# Nanobody variants against a cyanobacterial phospholipid-binding protein

The surface covered by this nanobody, on a phospholipid-binding protein from Cyanobacteriota, centred on a helix that mixes aliphatic and acidic side chains. It extended to neighbouring segments, including loops near both ends of the target chain.

Target sequence: MQSLVATGHTIRGVCYAKTNYLSQSIAALSAIPPERVGLNGEYDYYGLAKRIKTSFHGQVGREAVKQLTVKQRGSAVILSGQVDTLELLDQLVDLALHTEGTTHVEVHDVQVNVLELAQSVRVA

Starting nanobody (VHH): QVQLQESGGGLVQPGGSLRLSCAASGFTLSKSSMYWVRQAPEKGLEWVSTILSTIGISYYKDSVKGRFTVSRDNAKNTLYLQMNSLKPEDAAQYYCAKLGDNKNSGMDEIFSRGQGTQVTVSS

This is the structural model for those sequences.
């Protein structure tokens, strides 16, 4: 895992997958590079970015990522813009790293709010 | 199954140091975002620091930045809070916490935490 730096409410850095998330079936069947596989399995130059956006919408909702930009440069996923919390950003990076075709995620100065924990906690 | 056990608290003078430990079982600590929180008498829980699971960044409440450092030892499945330059206002019961597997999100998330460890700072 490459280092990331928190600078005020801005996050930047690079995260590499620690495990190989390749789906051998897609690459073996289509001859399409995994990052160029579209939403329906077709060749799509921006297929990875589109699949990641769909994953984000499905997992956390469109509203949560409406100010986040997802781009790709080959198999690199580039996140910029803003999200509400560090925990949400951490979840989104994890989702992106687990998307077939991603080798790493670059966080380009994503703005986040400081998370304050709730004042009450239920004892387990 | 999730269990957290804090230790390492005690009585120190202002300016002193303590290292808190949080032994975790029932889950892999390095794959969870972990929190240190504290509670002083007649106050609610106060967030102190977070260490994120995927990004790996540690983040701190402003009043403890530069004085506190969160870390973990994955081989021992243990979270640490190194507290330096302690002040009377740092006196509290300290807990390590993990967010529950709660999909309802929001600020009312339920935390799993241990029984806590007491830090007392007396002049």
């Amino acid at each position: 895992m490459q280092s990331l730096v928190a600078t005020g409410h801005t996050i930047r850095g690079v995260c590499y997958a620690k495990t190989n998330y390749l789906s051998q079936s897609i690459a073996a069947l289509s001859a399409i590079p995994p990052e160029r596989v579209g939403l329906n399995g077709e060749y799509d130059y921006y297929g990875l970015a589109k699949r990641i956006k769909t994953s984000f919408h499905g997992q956390v909702g469109r509203e949560a990522v409406k100010q986040l930009t997802v781009k790709q440069r080959g198999s690199a996923v580039i996140l910029s813009g803003q999200v509400d919390t560090l925990e949400l950003l951490d979840q989104l990076v994890d989702l992106a790293l687990h998307t077939e075709g991603t080798t790493h995620v670059e966080v380009h100065d994503v703005q986040v709010n400081v998370l304050e924990l709730a004042q009450s906690v239920r004892v387990a | 199954q999730v269990q957290l056990q804090e230790s390492g608290g005690g009585l120190v003078q202002p300016g002193g140091s303590l290292r808190l430990s949080c032994a975790a079982s029932g889950f892999t600590l390095s794959k969870s975002s972990m929190y240190w929180v504290r509670q002083a008498p007649e106050k609610g829980l106060e967030w102190v620091s977070t260490i994120l699971s995927t990004i790996g960044i540690s983040y701190y409440k402003d009043s403890v930045k530069g004085r506190f450092t969160v870390s973990r030892d994955n081989a021992k499945n243990t979270l640490y809070l190194q507290m330096n330059s302690l002040k009377p206002e740092d006196a509290a019961q300290y807990y390590c916490a993990k967010l529950g597997d709660n999909k309802n999100s929001g600020m009312d998330e339920i935390f799993s935490r241990g029984q806590g460890t007491q830090v007392t700072v007396s002049s």

Nothing was measured experimentally; all structures and binding effects were computational predictions. Each variant was made from the best design so far and compared with it. Residues are numbered sequentially along each chain, without an antibody numbering scheme, and all mutations are in the binder.

## The CDR loops and the central helix

The first variant, S33G+S53G+Y59D+F111M, altered all three CDRs. The starting design could not be placed reliably on the target, so the original residues had no assignable contacts. Predicted binding was diminished by the mutations. The variant had no dependable placement either, which left the loss unexplained.

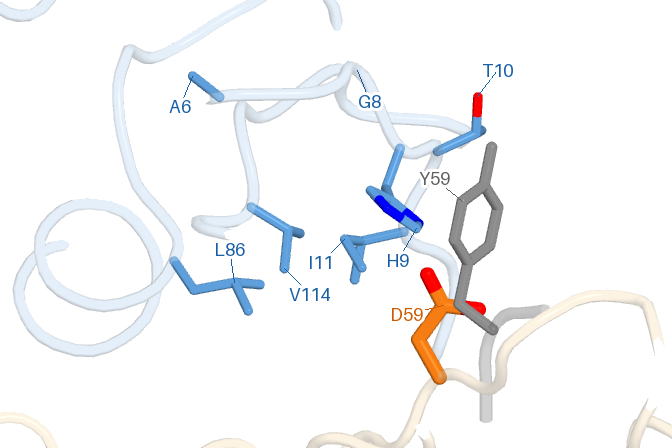
Y59D near target Ile11, Leu86 and Val114, with the old side chain in gray, the new one in orange and target residues in blue. Only one of the repeated predictions is pictured each time, with dashes for its possible hydrogen bonds; the discussion ignores those that don't recur across predictions.

T54I+I55P replaced two adjacent CDR2 residues whose contacts were likewise unknown. Carrying these mutations, the binder was predicted to bind worse than the starting design. Its position remained uncertain. Losing a hydroxyl at 54 and a backbone NH at 55 may have limited the loop's ability to form hydrogen bonds.

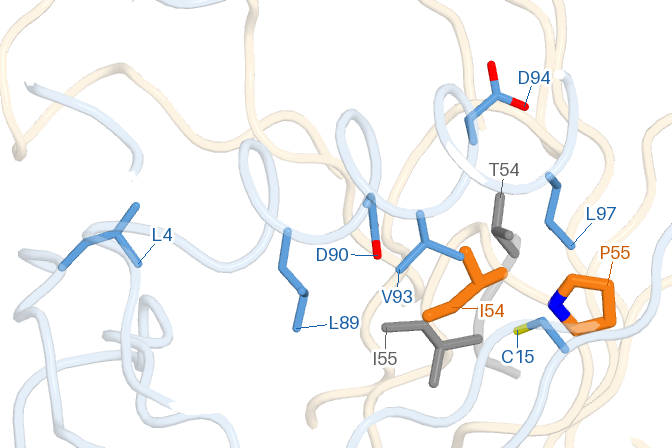
T54I+I55P beside target Leu4, Asp90, Val93 and Asp94.

S33N+G106S changed one residue in CDR1 and one in CDR3, again with no established contacts. This variant was expected to bind far more tightly than the starting design, and it became the best design so far. The binder now had a defined position, with Asn33 grazing target Glu87 and Asp90 and Ser106 making no consistent contact. An amide may suit that acidic patch, and serine may have restrained CDR3, but the two effects were not separated.

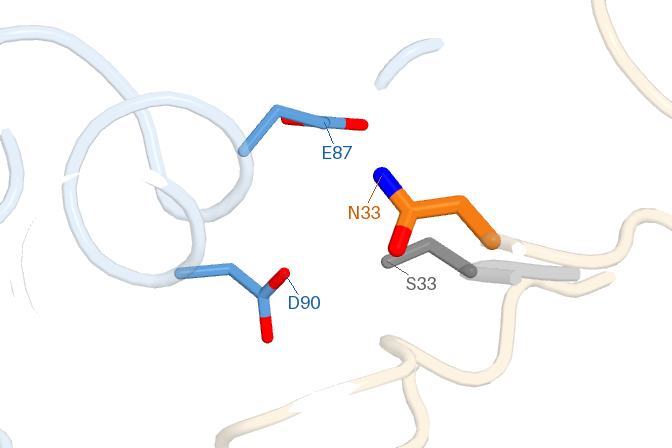
S33N next to target Glu87 and Asp90.

N33T+M107R replaced that asparagine, at the edge of target Glu87 and Asp90, and a CDR3 methionine with no regular partner. With these mutations, the modelled complex seemed much more loosely bound. The binder shifted, Thr33 only brushed target Asp90, and Arg107 found no lasting contact. A β-branched side chain may fit poorly at 33, although the arginine could also have been responsible.

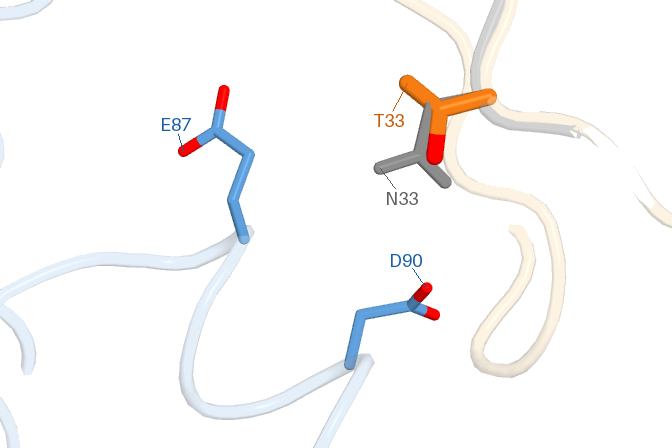
N33T with target Glu87 and Asp90.

## Binder Tyr35 and CDR2

In Y35F+G56R, the original tyrosine rested against target Leu117 and the glycine lay just within reach of target Asp90. In the presence of both mutations, predicted binding appeared greatly diminished. The variant could not be positioned reliably. The missing hydroxyl may have mattered, or the CDR2 turn may have needed glycine's small size and backbone freedom.

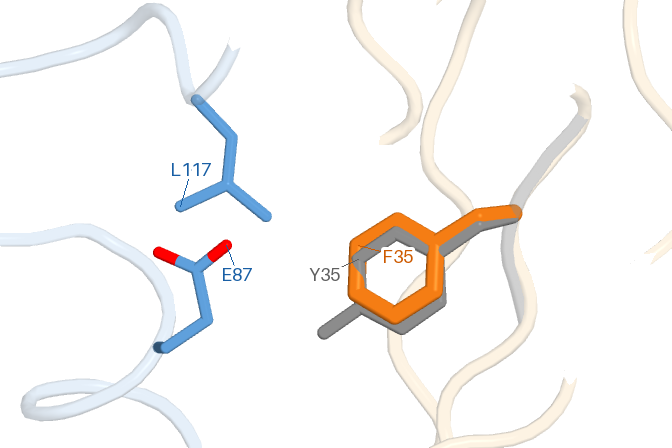
Y35F near target Glu87 and Leu117, with the variant superimposed on the earlier design's pose.

Y35M+L52V changed the same tyrosine along with binder Leu52, which lay against target Leu86, Glu87 and Asp90. With the pair applied, binding was predicted to be sharply reduced. No dependable binding mode emerged. Both replacements were smaller and plausibly left the interface underfilled. Both variants at position 35 had lost the phenol group, though neither tested that loss alone.

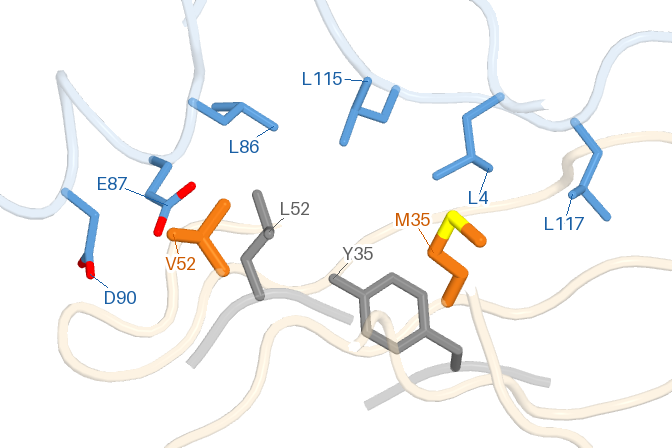
Y35M+L52V among target Leu86, Glu87, Asp90 and Leu117.

## CDR3 position 102

N102I was examined alone, replacing an asparagine that had no persistent contact with the target. Computed binding was strongly diminished by it. Ile102 gained no partner, and the binder moved, losing the hydrogen bond from its Thr54 to target Asp94 and the packing of its Ile55 against target Leu4. The cost therefore seemed indirect, with a CDR3 change disturbing how CDR2 sat.

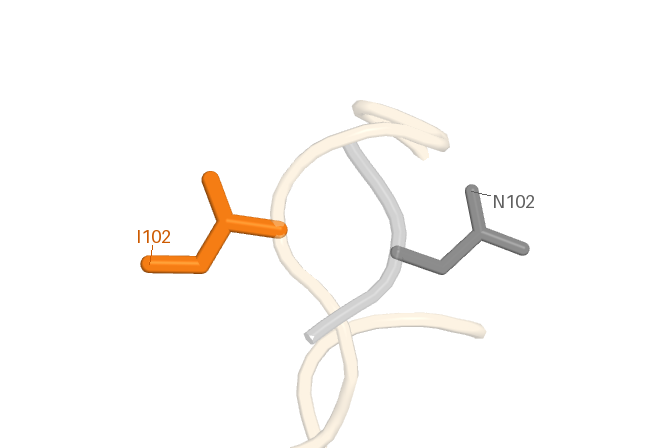
N102I, with the old binder superimposed on the new pose and no target residue near enough to draw.

## CDR2 along the helix

T54F+I55M altered two residues that both formed backbone hydrogen bonds to target Asp90. Binder Thr54 also touched target Val93 and hydrogen-bonded to Asp94, while binder Ile55 nestled among target Leu4, Leu89, Asp90 and Val93. Carrying the pair, the binder was predicted to bind worse than the best design so far.

The new residues kept the backbone bonds and packing, and Phe54 also reached target Leu97. However, the hydrogen bond to target Asp94 disappeared, as did binder Ser53's bond to target Asp90 and binder Ile57's contact with target Leu86. Extra hydrophobic surface apparently did not repay those losses.

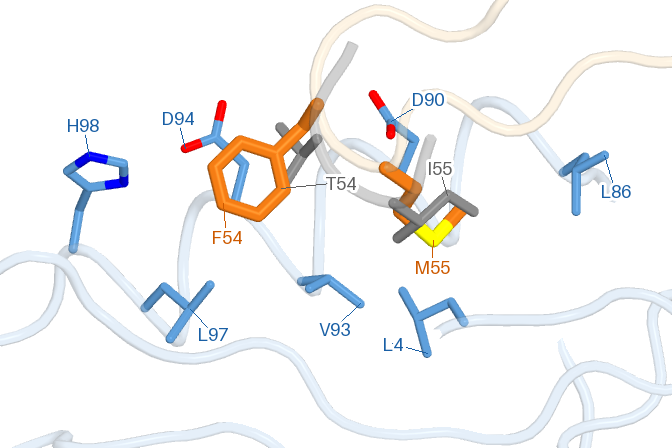
T54F+I55M against target Leu4, Asp90, Val93, Asp94 and Leu97.

Y35H+L52T+I57L+Y59H revisited binder Tyr35, on target Leu117, and binder Leu52, on the helix. Of the other two residues, Ile57 contacted target Leu4, Ile11 and Leu86, while Tyr59 lay against target Leu86, Leu115 and Glu116 and hydrogen-bonded to Glu87. The variant was expected to bind far more weakly. Its placement was unresolved, but smaller, more polar residues probably eroded the hydrophobic cluster around target Leu86.

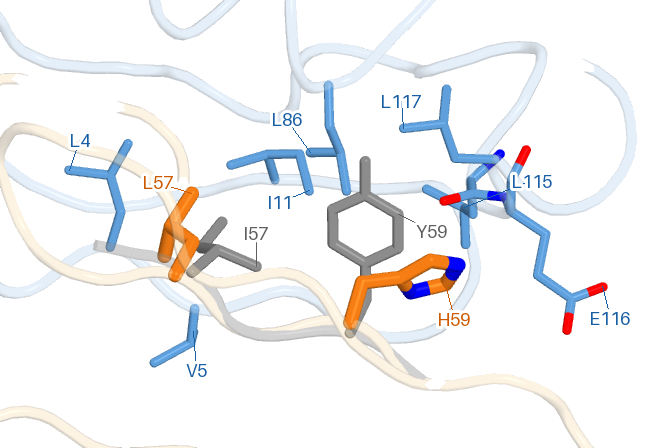
I57L+Y59H near target Leu4, Ile11, Leu86 and Leu115, with the variant overlaid on the earlier design's pose.

T54N+Y59F replaced two hydroxyl-bearing residues, hydrogen-bonded to target Asp94 and Glu87 respectively. With these mutations, the modelled complex seemed far more loosely bound. No new contacts could be assigned with confidence. Phenylalanine cannot make tyrosine's hydrogen bond, and asparagine presents its donor differently from threonine, so either could have weakened the hold on the acidic helix.

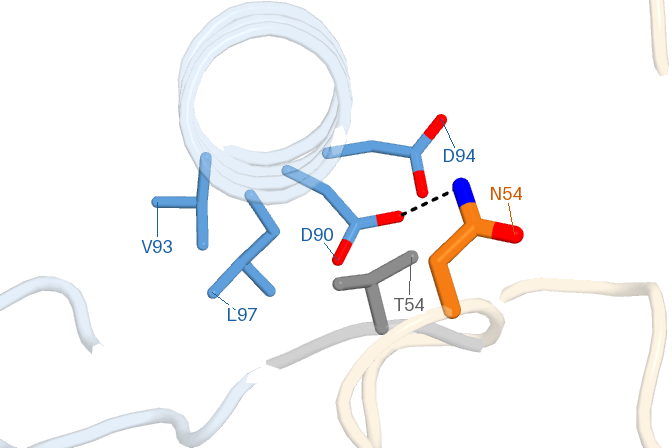
T54N beside target Asp90, Val93, Asp94 and Leu97.

## Around target Glu87, Asp90 and Gln91

D101R reversed the charge of a CDR3 residue that had no stable target contact. In its presence, predicted binding appeared diminished. Arg101 did not engage the target either, despite the acidic helix, so the contacts offered no explanation.

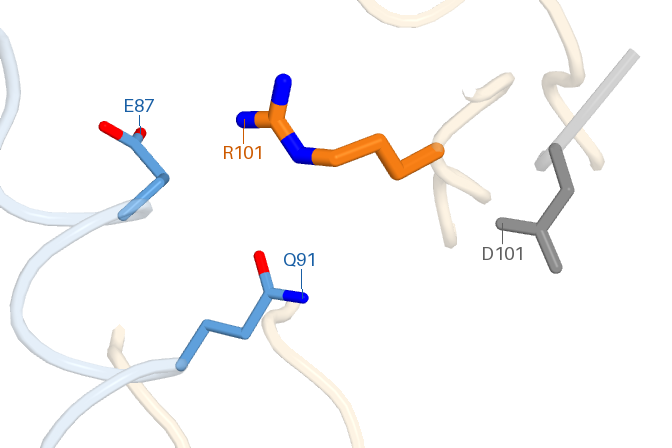
D101R near target Glu87 and Gln91, with the old binder overlaid on the new pose.

N33I changed only the asparagine that lightly touched target Glu87 and Asp90. With it applied, binding was predicted to be greatly reduced, and the binder no longer had a reliable position. This isolated the importance of position 33. A branched hydrocarbon probably made a poor neighbour for two carboxylates, in keeping with the threonine variant.

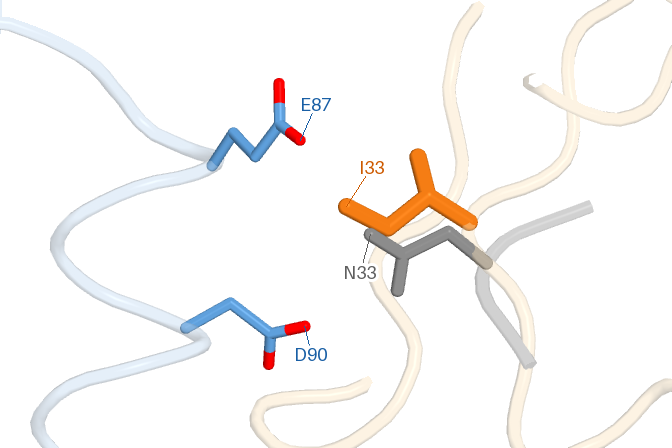
N33I alongside target Glu87 and Asp90.

I55H put an imidazole where isoleucine had packed among target Leu4, Leu89, Asp90 and Val93. Computed binding was severely diminished by the mutation. The model gave no trustworthy arrangement, but a flat, polar ring was probably ill suited to this largely aliphatic patch.

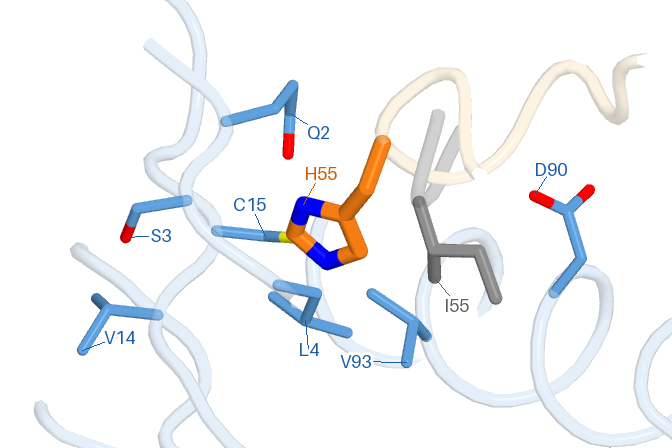
I55H near target Leu4, Asp90 and Val93, with the variant superimposed on the earlier design's pose.

## The middle of CDR3

D101R+N102I+N104G+S105G combined two previously tried mutations with two glycines, all at positions lacking consistent target contacts. Carrying all four, the binder was predicted to bind better than the best design so far, which it replaced.

Arg101 skimmed target Gln91 and Asp94, while Ile102 packed against target Glu87 and Leu88 and made a backbone hydrogen bond to Gln91. Binder Gly104 and Gly105 formed backbone-to-backbone hydrogen bonds with target Gln59 and Val60 respectively, although binder Ser53 lost its bond to target Asp90. D101R and N102I had each been unfavorable alone, so context mattered. The glycines may have let the loop bend onto the target, but they were never tested separately.

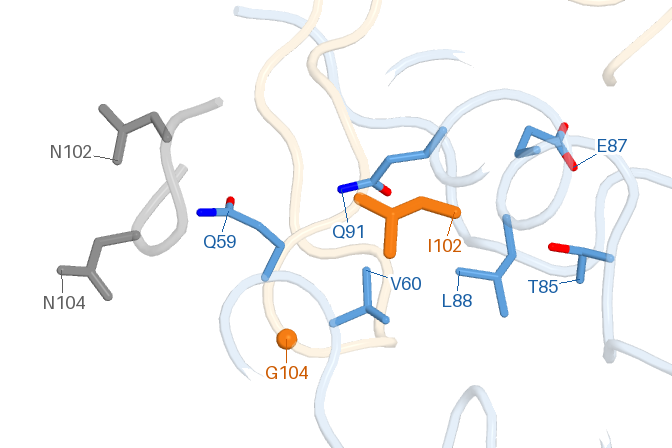
N102I+N104G with target Gln59, Val60, Glu87, Leu88 and Gln91, the old binder overlaid on the new pose.

D108P replaced a CDR3 aspartate that had no regular partner on the target. This variant was expected to bind more tightly, and it was carried forward. Pro108 packed against target Glu87. Binder Asn33 gained a hydrogen bond to target Asp90, and binder Tyr35 gained packing against target Glu87 and Val121. Binder Ile55, Tyr59 and Arg113 lost contact with target Leu89, Glu116 and Val123 respectively. Proline may have helped by stiffening the loop, by removing a negative charge near target Glu87, or both.

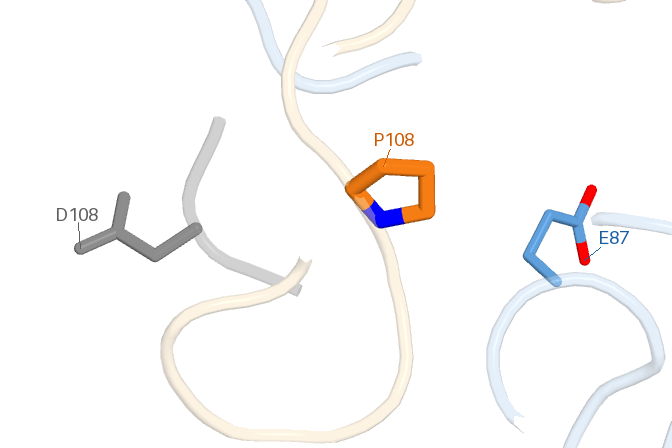
D108P beside target Glu87, with the old binder superimposed on the new pose.

## The whole interface

The best design overall carried S33N+D101R+N102I+N104G+S105G+G106S+D108P. It had a confidently modelled interface and was predicted to bind far better than the starting design.

Final sequence: QVQLQESGGGLVQPGGSLRLSCAASGFTLSKSNMYWVRQAPEKGLEWVSTILSTIGISYYKDSVKGRFTVSRDNAKNTLYLQMNSLKPEDAAQYYCAKLGRIKGGSMPEIFSRGQGTQVTVSS

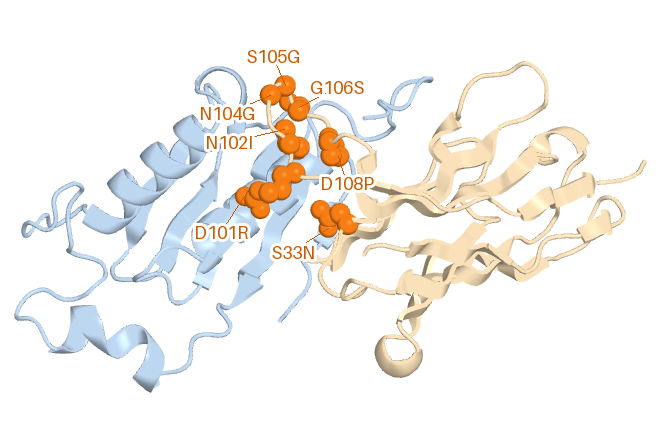
The final complex, with the target in pale blue, the binder in pale orange and side chains that differ from the start as orange spheres.

The predictions favored a binder that met the helix's carboxylates with neutral hydrogen-bond donors. Binder Tyr35, Thr50 and Tyr59 served target Glu87; binder Asn33 and the backbone at 54 and 55 served target Asp90; and binder Thr54 served target Asp94. Alongside these, aliphatic side chains at binder positions 52, 55 and 57 covered target Leu4, Ile11, Leu86 and Val93, while framework Trp47 lay against target Glu116 and Leu117.

In CDR3, the predictions favored Pro108, and Arg101 and Ile102 as a set with glycines at 104 and 105. Binder Ser106 hydrogen-bonded to target Asp84 and Thr85. Hydrophobic Met107 and Ile110 of the binder met target Leu117 and Val121, and binder Glu109 formed a salt bridge with target Arg122.

The predictions argued against isoleucine at 33, histidine at 55, and D101R or N102I alone. On the less direct evidence of combined mutations, they also disfavored removing the hydroxyls at 35, 54 and 59 or shrinking Leu52.